# Interface mutations in a minibinder against Cas2

A loop proline near the N terminus of the target, the CRISPR-associated endoribonuclease Cas2 from Methanopyrus kandleri, sits among tyrosine and tryptophan side chains of the starting design. This 93-residue, three-helix minibinder also reaches the target's strands and helices, where hydrophobic residues mix with arginines and glutamates.

Target sequence: MGVLGGPSPRLRLYVYDFKEPGGEAERRKLRELLESHGAFRLQYSTYALLAEPEVHARVLRRVVARVDFEEGDSLIVVPMCRRCLRVARWVDAEGVRGLRF

Starting binder sequence: MSEKELKKLEKARANYLKAHRKFLKYNQEYLKRKRKQGKASEEDDKKHEKLRKEQFSAWMEWSKFQPDPYATEEGIKEEIRIQNRYLGLSDDQ

Predicted complex (target, then binder):
């Protein structure tokens, strides 16, 4: 394991909420930063990123440096292990299904 | 680990890396076109989704050969240490 490979990638969800006024500018900064690292959107304020732990940490550092958080604004970052994905569910107008990426 | 199992692990890792690089390269061009044109075409969105799903599928296969990083206190501490290093935080020592 360790001899043949470096740190394995982690799947994490980036879930944010930015209040108006002014929230659109900060949401754009965050979206562009996440997308440039290969993240993709699951729903309006939720992105998924598959990357090594150091990349996730670097992304978070860049968020702290570049995105302005006002009162009520937040970002949470949630790890999603392989076992957790087996239990995760997506519910919408088409019904209930497993979470897919 | 047997030699056969090591070969399966190595192949799964290689498959992931190939899919990941392909996705990231396409993602760079996809974002560039989206910025320039104001939106992504339906064809771009479909290919982006296809490459993303291929990357994820390869990761799931590779993860079968990896220990769960969150299964032990030691693994959790290492994840926290890496994160804190990049954030300029102490290790809560």
């Amino acid at each position: 394991m360790g001899v043949l490979g470096g740190p394995s990638p982690r799947l994490r969800l980036y879930v944010y909420d930015f209040k108006e006024p002014g929230g659109e500018a900060e949401r754009r900064k965050l979206r562009e930063l996440l997308e440039s690292h290969g993240a993709f959107r699951l729903q309006y304020s939720t992105y998924a990123l598959l990357a090594e732990p150091e990349v996730h940490a670097r992304v978070l550092r860049r968020v702290v440096a570049r995105v302005d958080f006002e009162e009520g604004d937040s970002l949470i970052v949630v790890p999603m292990c392989r076992r957790c994905l087996r239990v995760a569910r997506w519910v919408d107008a088409e019904g209930v299904r497993g979470l897919r990426f | 680990m047997s030699e056969k199992e090591l070969k399966k692990l190595e192949k799964a890792r290689a498959n992931y890396l190939k899919a990941h690089r392909k996705f990231l390269k396409y993602n760079q061009e996809y974002l560039k076109r989206k910025r320039k044109q104001g939106k992504a075409s339906e064809e771009d969105d479909k290919k982006h989704e296809k490459l993303r799903k291929e990357q994820f599928s390869a990761w799931m296969e590779w993860s079968k050969f990896q220990p769960d990083p969150y299964a032990t206190e030691e693994g959790i501490k290492e994840e926290i240490r890496i994160q804190n290093r990049y954030l300029g935080l102490s290790d809560d020592q």

All structures and effects on binding come from a structure prediction model and are plausible estimates, not measurements. Each variant is made from, and compared with, the best design so far, called the working design. Mutations are always in the binder.

## Asp68Glu + Tyr86Glu

Asp68Glu + Tyr86Glu leaves the modelled interface about as good as before. In the binder's loop, the longer Glu68 forms a salt bridge with target Arg82. On helix 3, Glu86 gives up the tyrosine's contact with target Glu54 and pairs with target Arg61. The new charge pairs bring no net benefit, and the starting design stays.

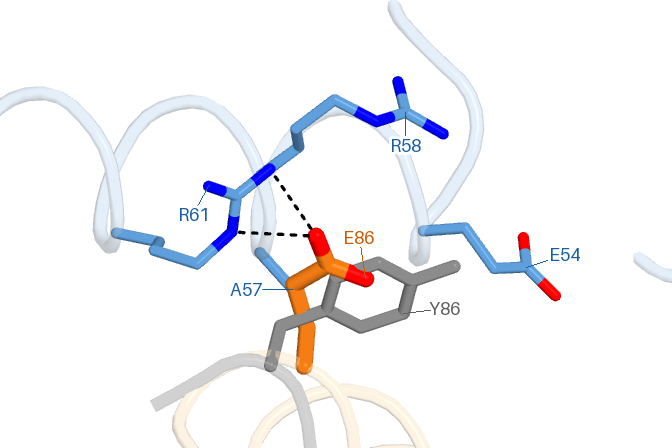
Tyr86Glu, with the old side chain in gray, the new one in orange, and target Glu54, Ala57, Arg58 and Arg61 in blue. The close-ups each come from a single predicted structure, whose polar contacts are dashed; the text goes by what most predictions agree on, which may be fewer bonds.

## Pro69Trp + Ile82Met

Predicted binding is essentially unchanged by Pro69Trp + Ile82Met. Loop residue Trp69 stays against target Arg10 and adds a hydrogen bond to target Ser8. Met82, on helix 3, keeps target Pro53 but exchanges target Glu54 for Pro7. Neither mutation is kept.

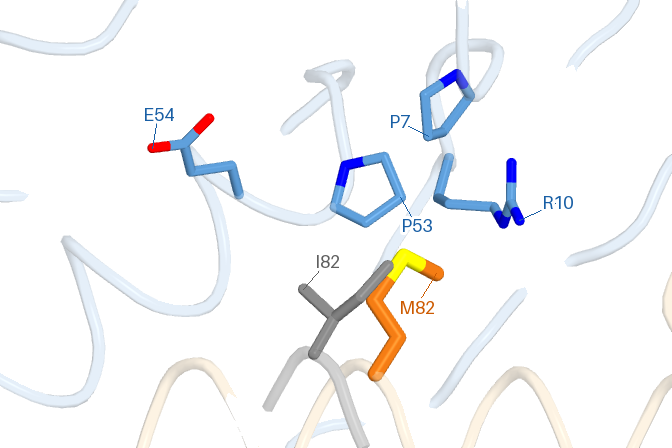
Ile82Met with target Pro7, Arg10, Pro53 and Glu54.

## Leu17Lys + Asp68Asn

With Leu17Lys + Asp68Asn, the modelled interface improves slightly. Leu17 on helix 1 has no stable partner, whereas lysine forms a salt bridge with target Glu52. In the loop, Asp68 only grazes target Arg83, while the neutral Asn68 rests against target Cys81. Either new contact could explain the gain, and both mutations enter the working design.

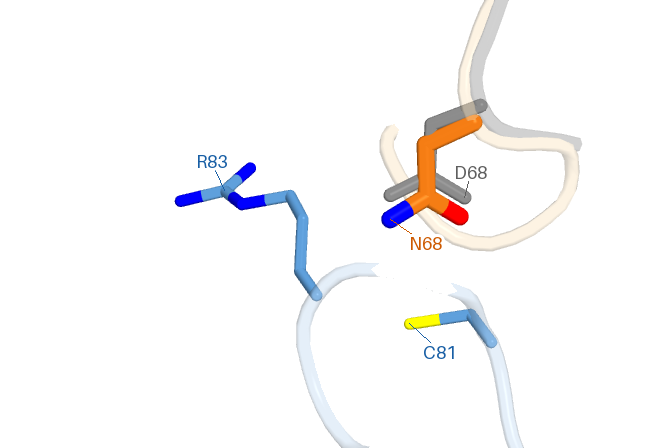
Asp68Asn with target Cys81 and Arg83.

## Met1Asp + Gln66Asn

Met1Asp + Gln66Asn makes no appreciable difference in the model. The binder's first residue loses a faint contact with the target's N terminus, and the shorter amide at loop position 66 hydrogen-bonds to target Ser8, which glutamine already touches. The variant is set aside.

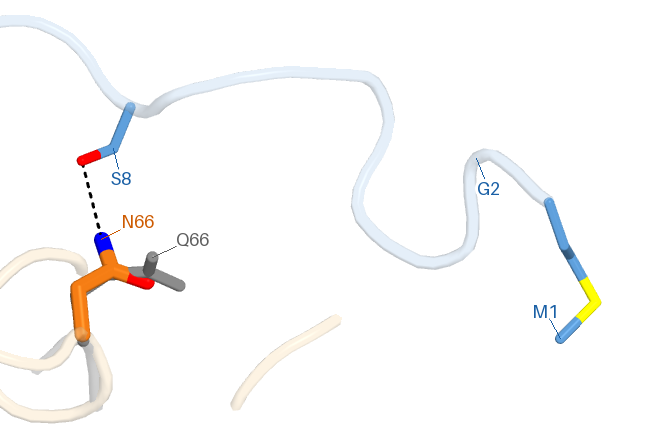
Gln66Asn with target Met1, Gly2 and Ser8.

## Leu24Met + Ser63Asp

The Leu24Met + Ser63Asp variant is slightly more likely to bind, by the model. On helix 1, the flexible Met24 settles against target His37 and Gly38, which leucine hardly reaches. On helix 2, Asp63 replaces serine's hydrogen bond to target Arg82 with a salt bridge and also hydrogen-bonds to target Ser8. Closer fit and charge pairing may each contribute, and both mutations are carried forward.

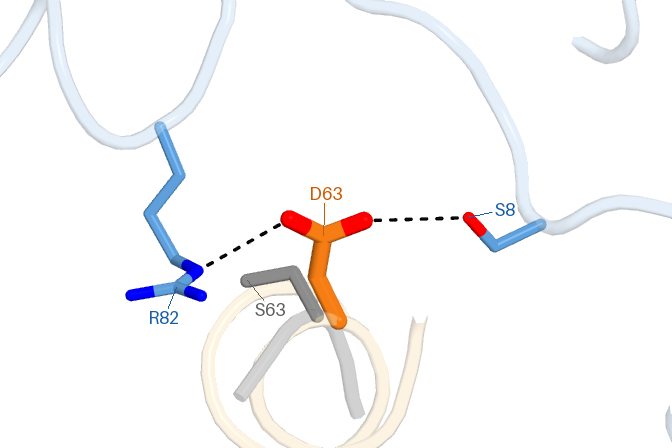
Ser63Asp with target Ser8 and Arg82.

## Trp62Tyr + Glu79Ser

The modelled interface deteriorates with Trp62Tyr + Glu79Ser. The smaller ring at position 62 on helix 2 keeps target Pro9 but loses target Ser8. Ser79 on helix 3, short and neutral, cannot maintain glutamate's salt bridges to target Arg10 and Arg12. Leaving these arginines without an acidic partner is a plausible cause, although the mutations are not separated here. Both are discarded.

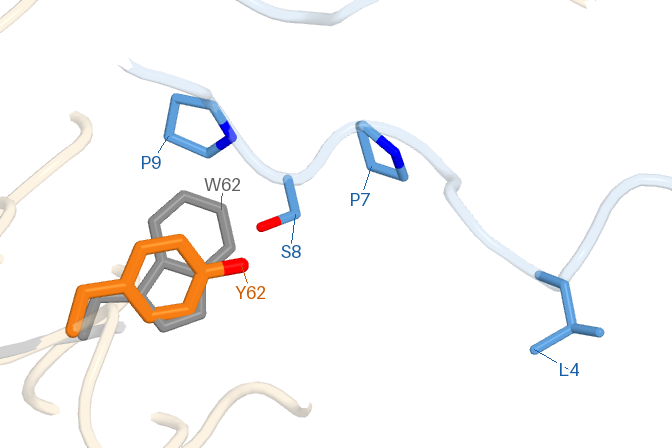
Trp62Tyr with target Leu4, Pro7, Ser8 and Pro9.

## Glu10Thr + Lys34Asn

Glu10Thr + Lys34Asn is about level with the working design in predicted binding. On helix 1, position 10 only brushes target Leu4 with either side chain. Asn34 loses lysine's salt bridge to target Glu35, so that pair seems dispensable or is offset by new contacts elsewhere. Neither change is retained.

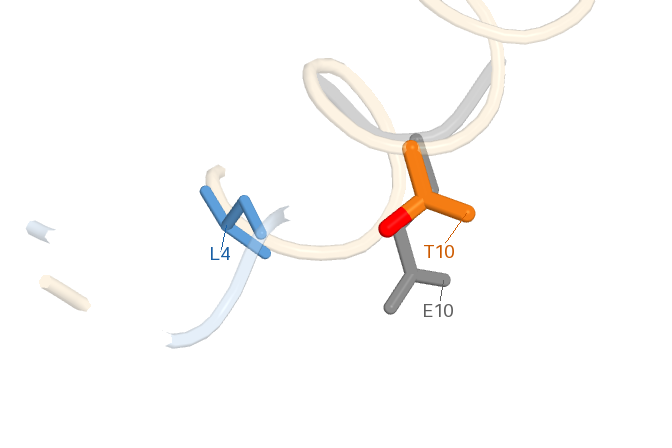
Glu10Thr with target Leu4.

## Leu9Lys + Phe65Tyr

The modelled interface holds steady under Leu9Lys + Phe65Tyr. Lys9 on helix 1 gives up leucine's hydrophobic contact with target Leu4, apparently at little cost. Position 65 on helix 2 has no lasting target contact with either ring. The working design stays as it is.

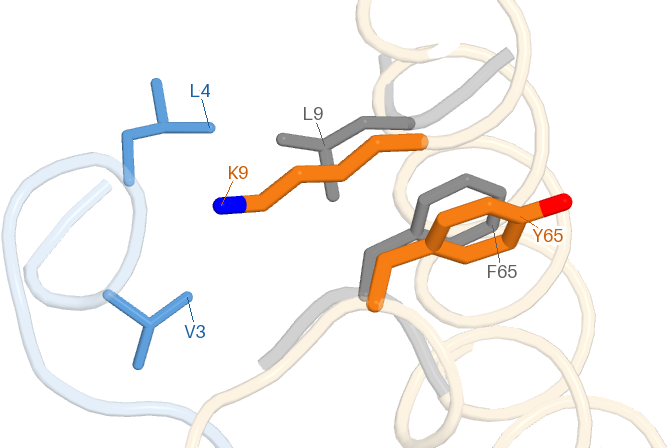
Leu9Lys + Phe65Tyr with target Val3 and Leu4.

## Lys17Tyr + Asn68Glu

Lys17Tyr + Asn68Glu makes the design less likely to bind, by the model. Tyr17 replaces the salt bridge to target Glu52 with a hydrogen bond and touches target Met1 and Gly2. Glu68 leaves target Cys81 to pair with target Arg82 and Arg83. These contacts look reasonable and do not readily explain the decline. The variant is dropped.

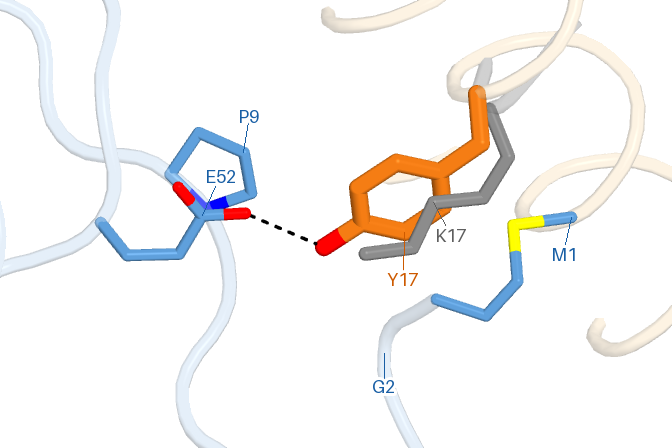
Lys17Tyr with target Met1, Gly2, Pro9 and Glu52.

## Leu9Ala + Gln83Asp

Leu9Ala + Gln83Asp improves the modelled interface. Ala9 no longer reaches target Leu4. On helix 3, Asp83 trades glutamine's contact with target Leu60 for a salt bridge to target Arg12, joining binder Glu79 at this basic patch. Better charge complementarity is the likelier explanation, though a contribution from alanine cannot be excluded. Both mutations join the working design.

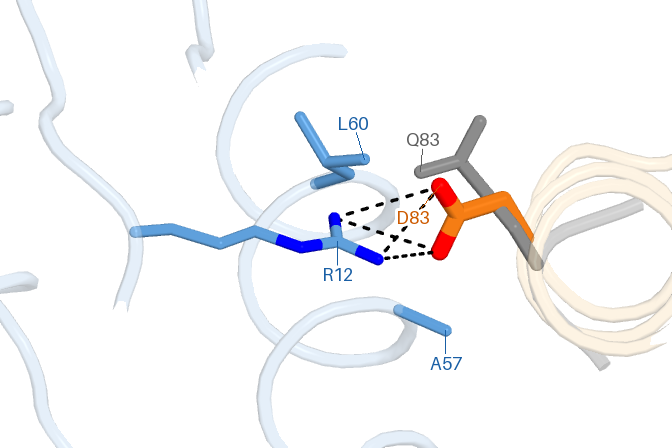
Gln83Asp with target Arg12, Ala57 and Leu60.

## Tyr70Ile + Ile82Met

With Tyr70Ile + Ile82Met, the modelled interface deteriorates. The ring of loop residue Tyr70 spans target Pro79 and Cys81, while isoleucine reaches only the cysteine. Met82 again shifts from target Glu54 to Pro7. Because Ile82Met is tolerated alongside Pro69Trp, suspicion falls on the lost ring, but the backgrounds differ. Neither mutation is kept.

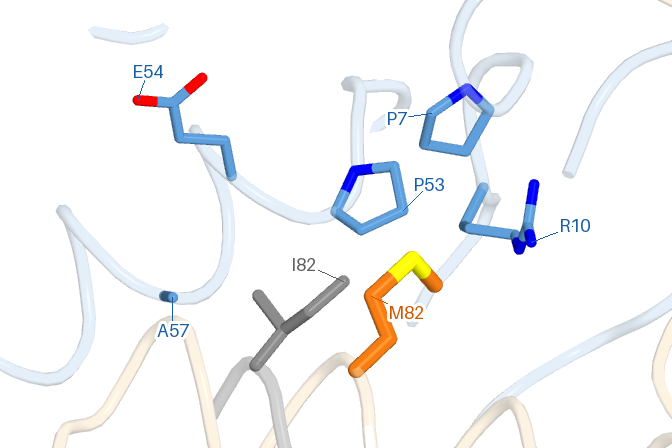
Ile82Met with target Pro7, Arg10, Pro53, Glu54 and Ala57.

## Asn27Lys + Trp62Leu

Asn27Lys + Trp62Leu has little net effect on predicted binding. On helix 1, Lys27 replaces a hydrogen bond to the backbone of target Glu35 with a salt bridge to its side chain and a bond to the backbone of target Ala39. Binder Lys34 loses its own bridge to that glutamate, so one lysine may simply displace the other. Leu62 still covers target Pro9. The variant is not adopted.

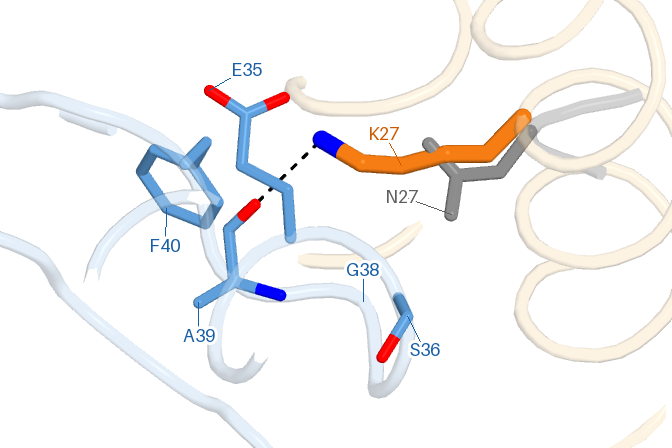
Asn27Lys with target Glu35, Gly38 and Ala39.

## Asp44Glu + Glu79Ser

By the model, Asp44Glu + Glu79Ser is about as likely to bind as the working design. Position 44 on helix 2 stays out of steady contact, and Ser79 again forfeits the salt bridges to target Arg10 and Arg12. Binder Asp83 now supplies an acid at that patch, which may explain why the loss is tolerated here. Glu79 and Asp44 remain in place.

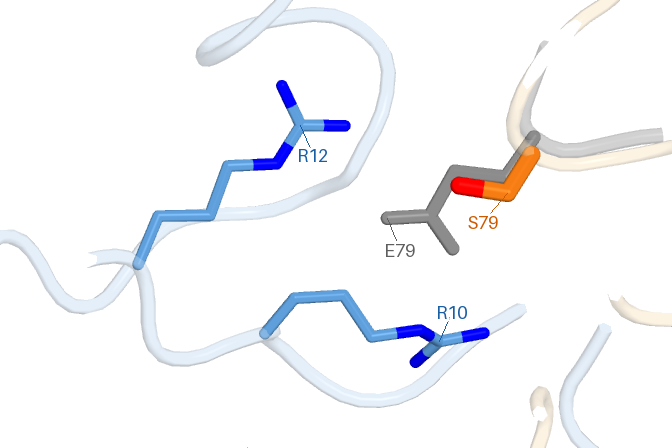
Glu79Ser with target Arg10 and Arg12.

## Lys17Asn + Tyr86Gln

The modelled interface is neither better nor worse with Lys17Asn + Tyr86Gln. Asn17 loses the salt bridge to target Glu52. Gln86 stays against target Ala57 and Arg58 and hydrogen-bonds to target Glu54 and Arg61, so polar contacts may substitute for those of the ring. The pair is not carried forward.

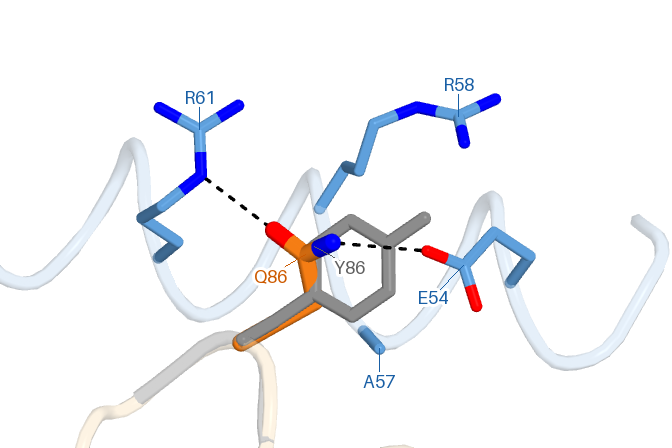
Tyr86Gln with target Glu54, Ala57, Arg58 and Arg61.

## Arg13Glu + Arg33Lys

Arg13Glu + Arg33Lys leaves predicted binding much the same. On helix 1, Glu13 still touches target Leu4, while the hydrogen bond moves from that residue's backbone to that of target Gly5. Backbone offers both donors and acceptors, which may be why the charge reversal is tolerated. Position 33 has no stable partner either way, and the working design is unchanged.

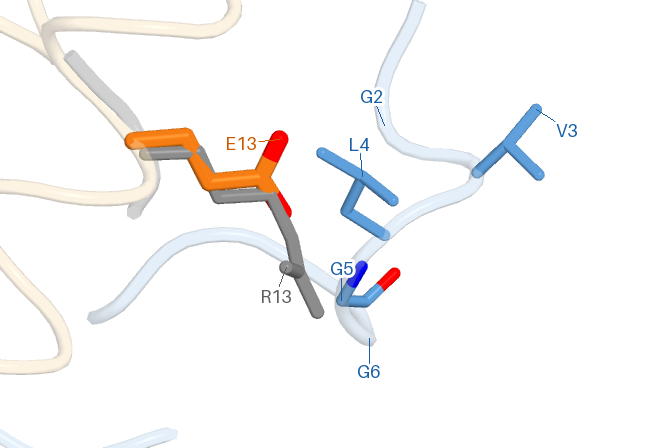
Arg13Glu with the target segment from Gly2 to Gly6.

## Arg52Leu + Lys64Ile

No clear shift in predicted binding follows Arg52Leu + Lys64Ile. On helix 2, Leu52 preserves the contact with target Phe40 but cannot make arginine's hydrogen bond to the backbone of target Phe101. Ile64 lies more fully against target Arg82 than lysine does. The effects may be small or may cancel, and neither mutation is retained.

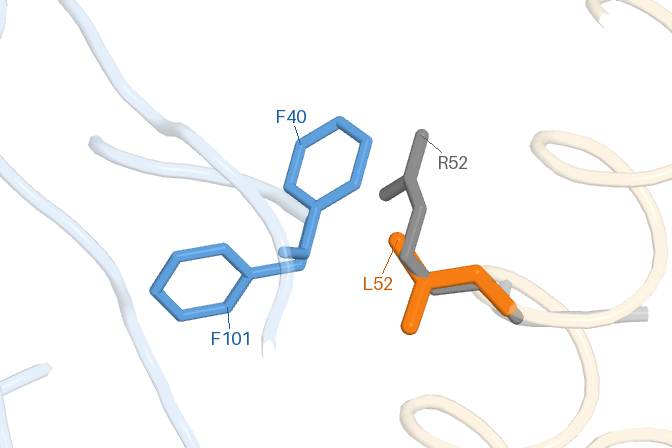
Arg52Leu with target Phe40 and Phe101.

## Lys8Glu + Asp83Gln

The Lys8Glu + Asp83Gln variant is less likely to bind, by the model. Position 8 on helix 1 has no steady target contact before or after. Restoring Gln83 reduces the salt bridge with target Arg12 to a hydrogen bond. Since binder Ala9 is still present, this supports Asp83 as the source of the earlier gain, although an indirect effect of Glu8 remains possible. The variant is discarded.

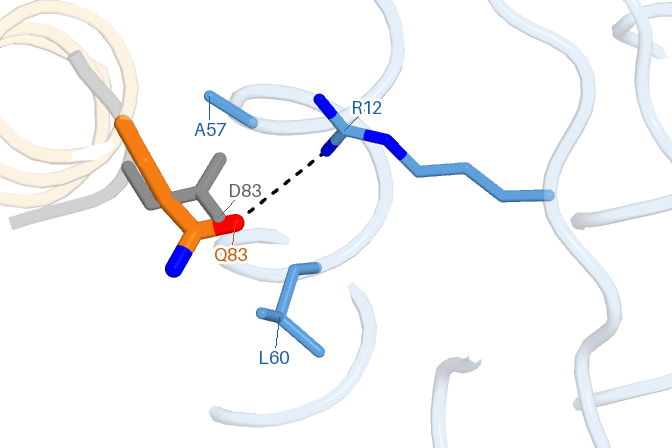
Asp83Gln with target Arg12, Ala57 and Leu60.

## Leu31Asn + Trp62Tyr

Leu31Asn + Trp62Tyr is roughly neutral in the model. Asn31 on helix 1 hydrogen-bonds to the backbone of target Glu35, where leucine makes a packing contact. Tyr62 again keeps target Pro9 and loses target Ser8, suggesting that the smaller ring alone does not account for the decline with Trp62Tyr + Glu79Ser. Neither change is adopted.

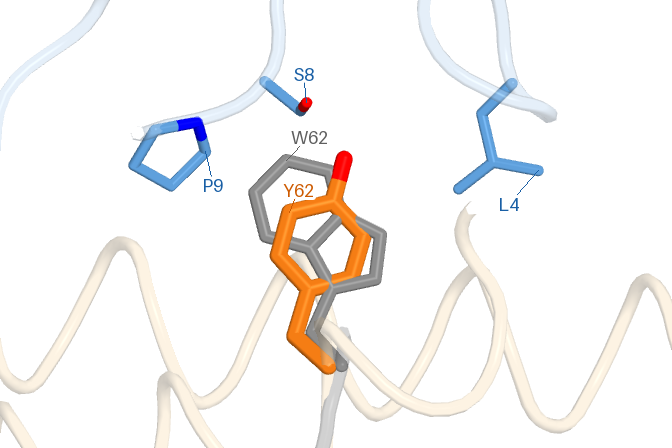
Trp62Tyr with target Leu4, Ser8 and Pro9.

## Arg52Lys + Met60Asp

With Arg52Lys + Met60Asp, the modelled interface is on a par with the working design. Lys52 keeps target Phe40 but loses the backbone bond to target Phe101. On helix 2, Asp60 turns methionine's contact with target Arg82 into a salt bridge, perhaps redundantly, since binder Asp63 already pairs with that arginine. The variant is set aside.

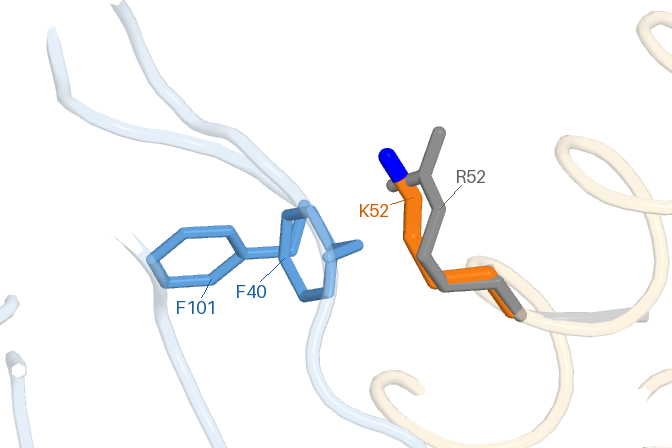
Arg52Lys with target Phe40 and Phe101.

## Leu9Ala + Leu17Lys + Leu24Met + Ser63Asp + Asp68Asn + Gln83Asp

The best design carries these six mutations and is, by the model, far more likely to bind than the starting design. Its interface is predicted with confidence.

Final binder sequence: MSEKELKKAEKARANYKKAHRKFMKYNQEYLKRKRKQGKASEEDDKKHEKLRKEQFSAWMEWDKFQPNPYATEEGIKEEIRIDNRYLGLSDDQ

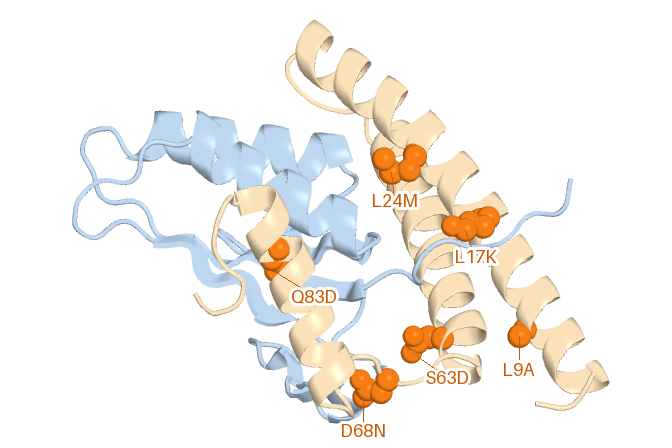
The final complex, with the target in pale blue, the binder in pale orange and side chains that differ from the start as orange spheres.

## What the predictions favor against Cas2

The predictions most clearly favor an acid facing target Arg12. Binder Asp83 fills this role, with Glu79 pairing with both target Arg10 and Arg12. Smaller gains, each shared between paired mutations, accompany an acid at binder position 63 for target Arg82, methionine at 24 for target His37 and Gly38, lysine at 17 for target Glu52, and a neutral amide at 68 for target Cys81. The Lys17 bridge, however, disappears in several variants without a net penalty.

Large side chains supply much of the modelled packing. Binder Tyr16, Trp59 and Trp62 surround target Pro9, binder Phe56 meets target Leu11 and Phe101, binder Phe23 covers target Gly38, and binder Leu87 touches target Leu60. Of these binder positions only 62 is varied, and it can accept leucine or tyrosine, so the importance of the others is inferred from structure alone. The predictions also favor keeping binder Tyr70 over target Pro79 and Cys81, together with binder Ile82 against target Pro53. Binder positions 13, 27, 31, 34, 52 and 86 appear more permissive.

The changes to avoid, by the model, are those that leave target Arg12 short of acidic partners, along with the pairs Tyr70Ile + Ile82Met and Lys17Tyr + Asn68Glu. Additional charges aimed at already paired target Arg82 or Glu35 bring no predicted gain in the variants tried, so a new salt bridge is best judged by its location and by the contacts it replaces.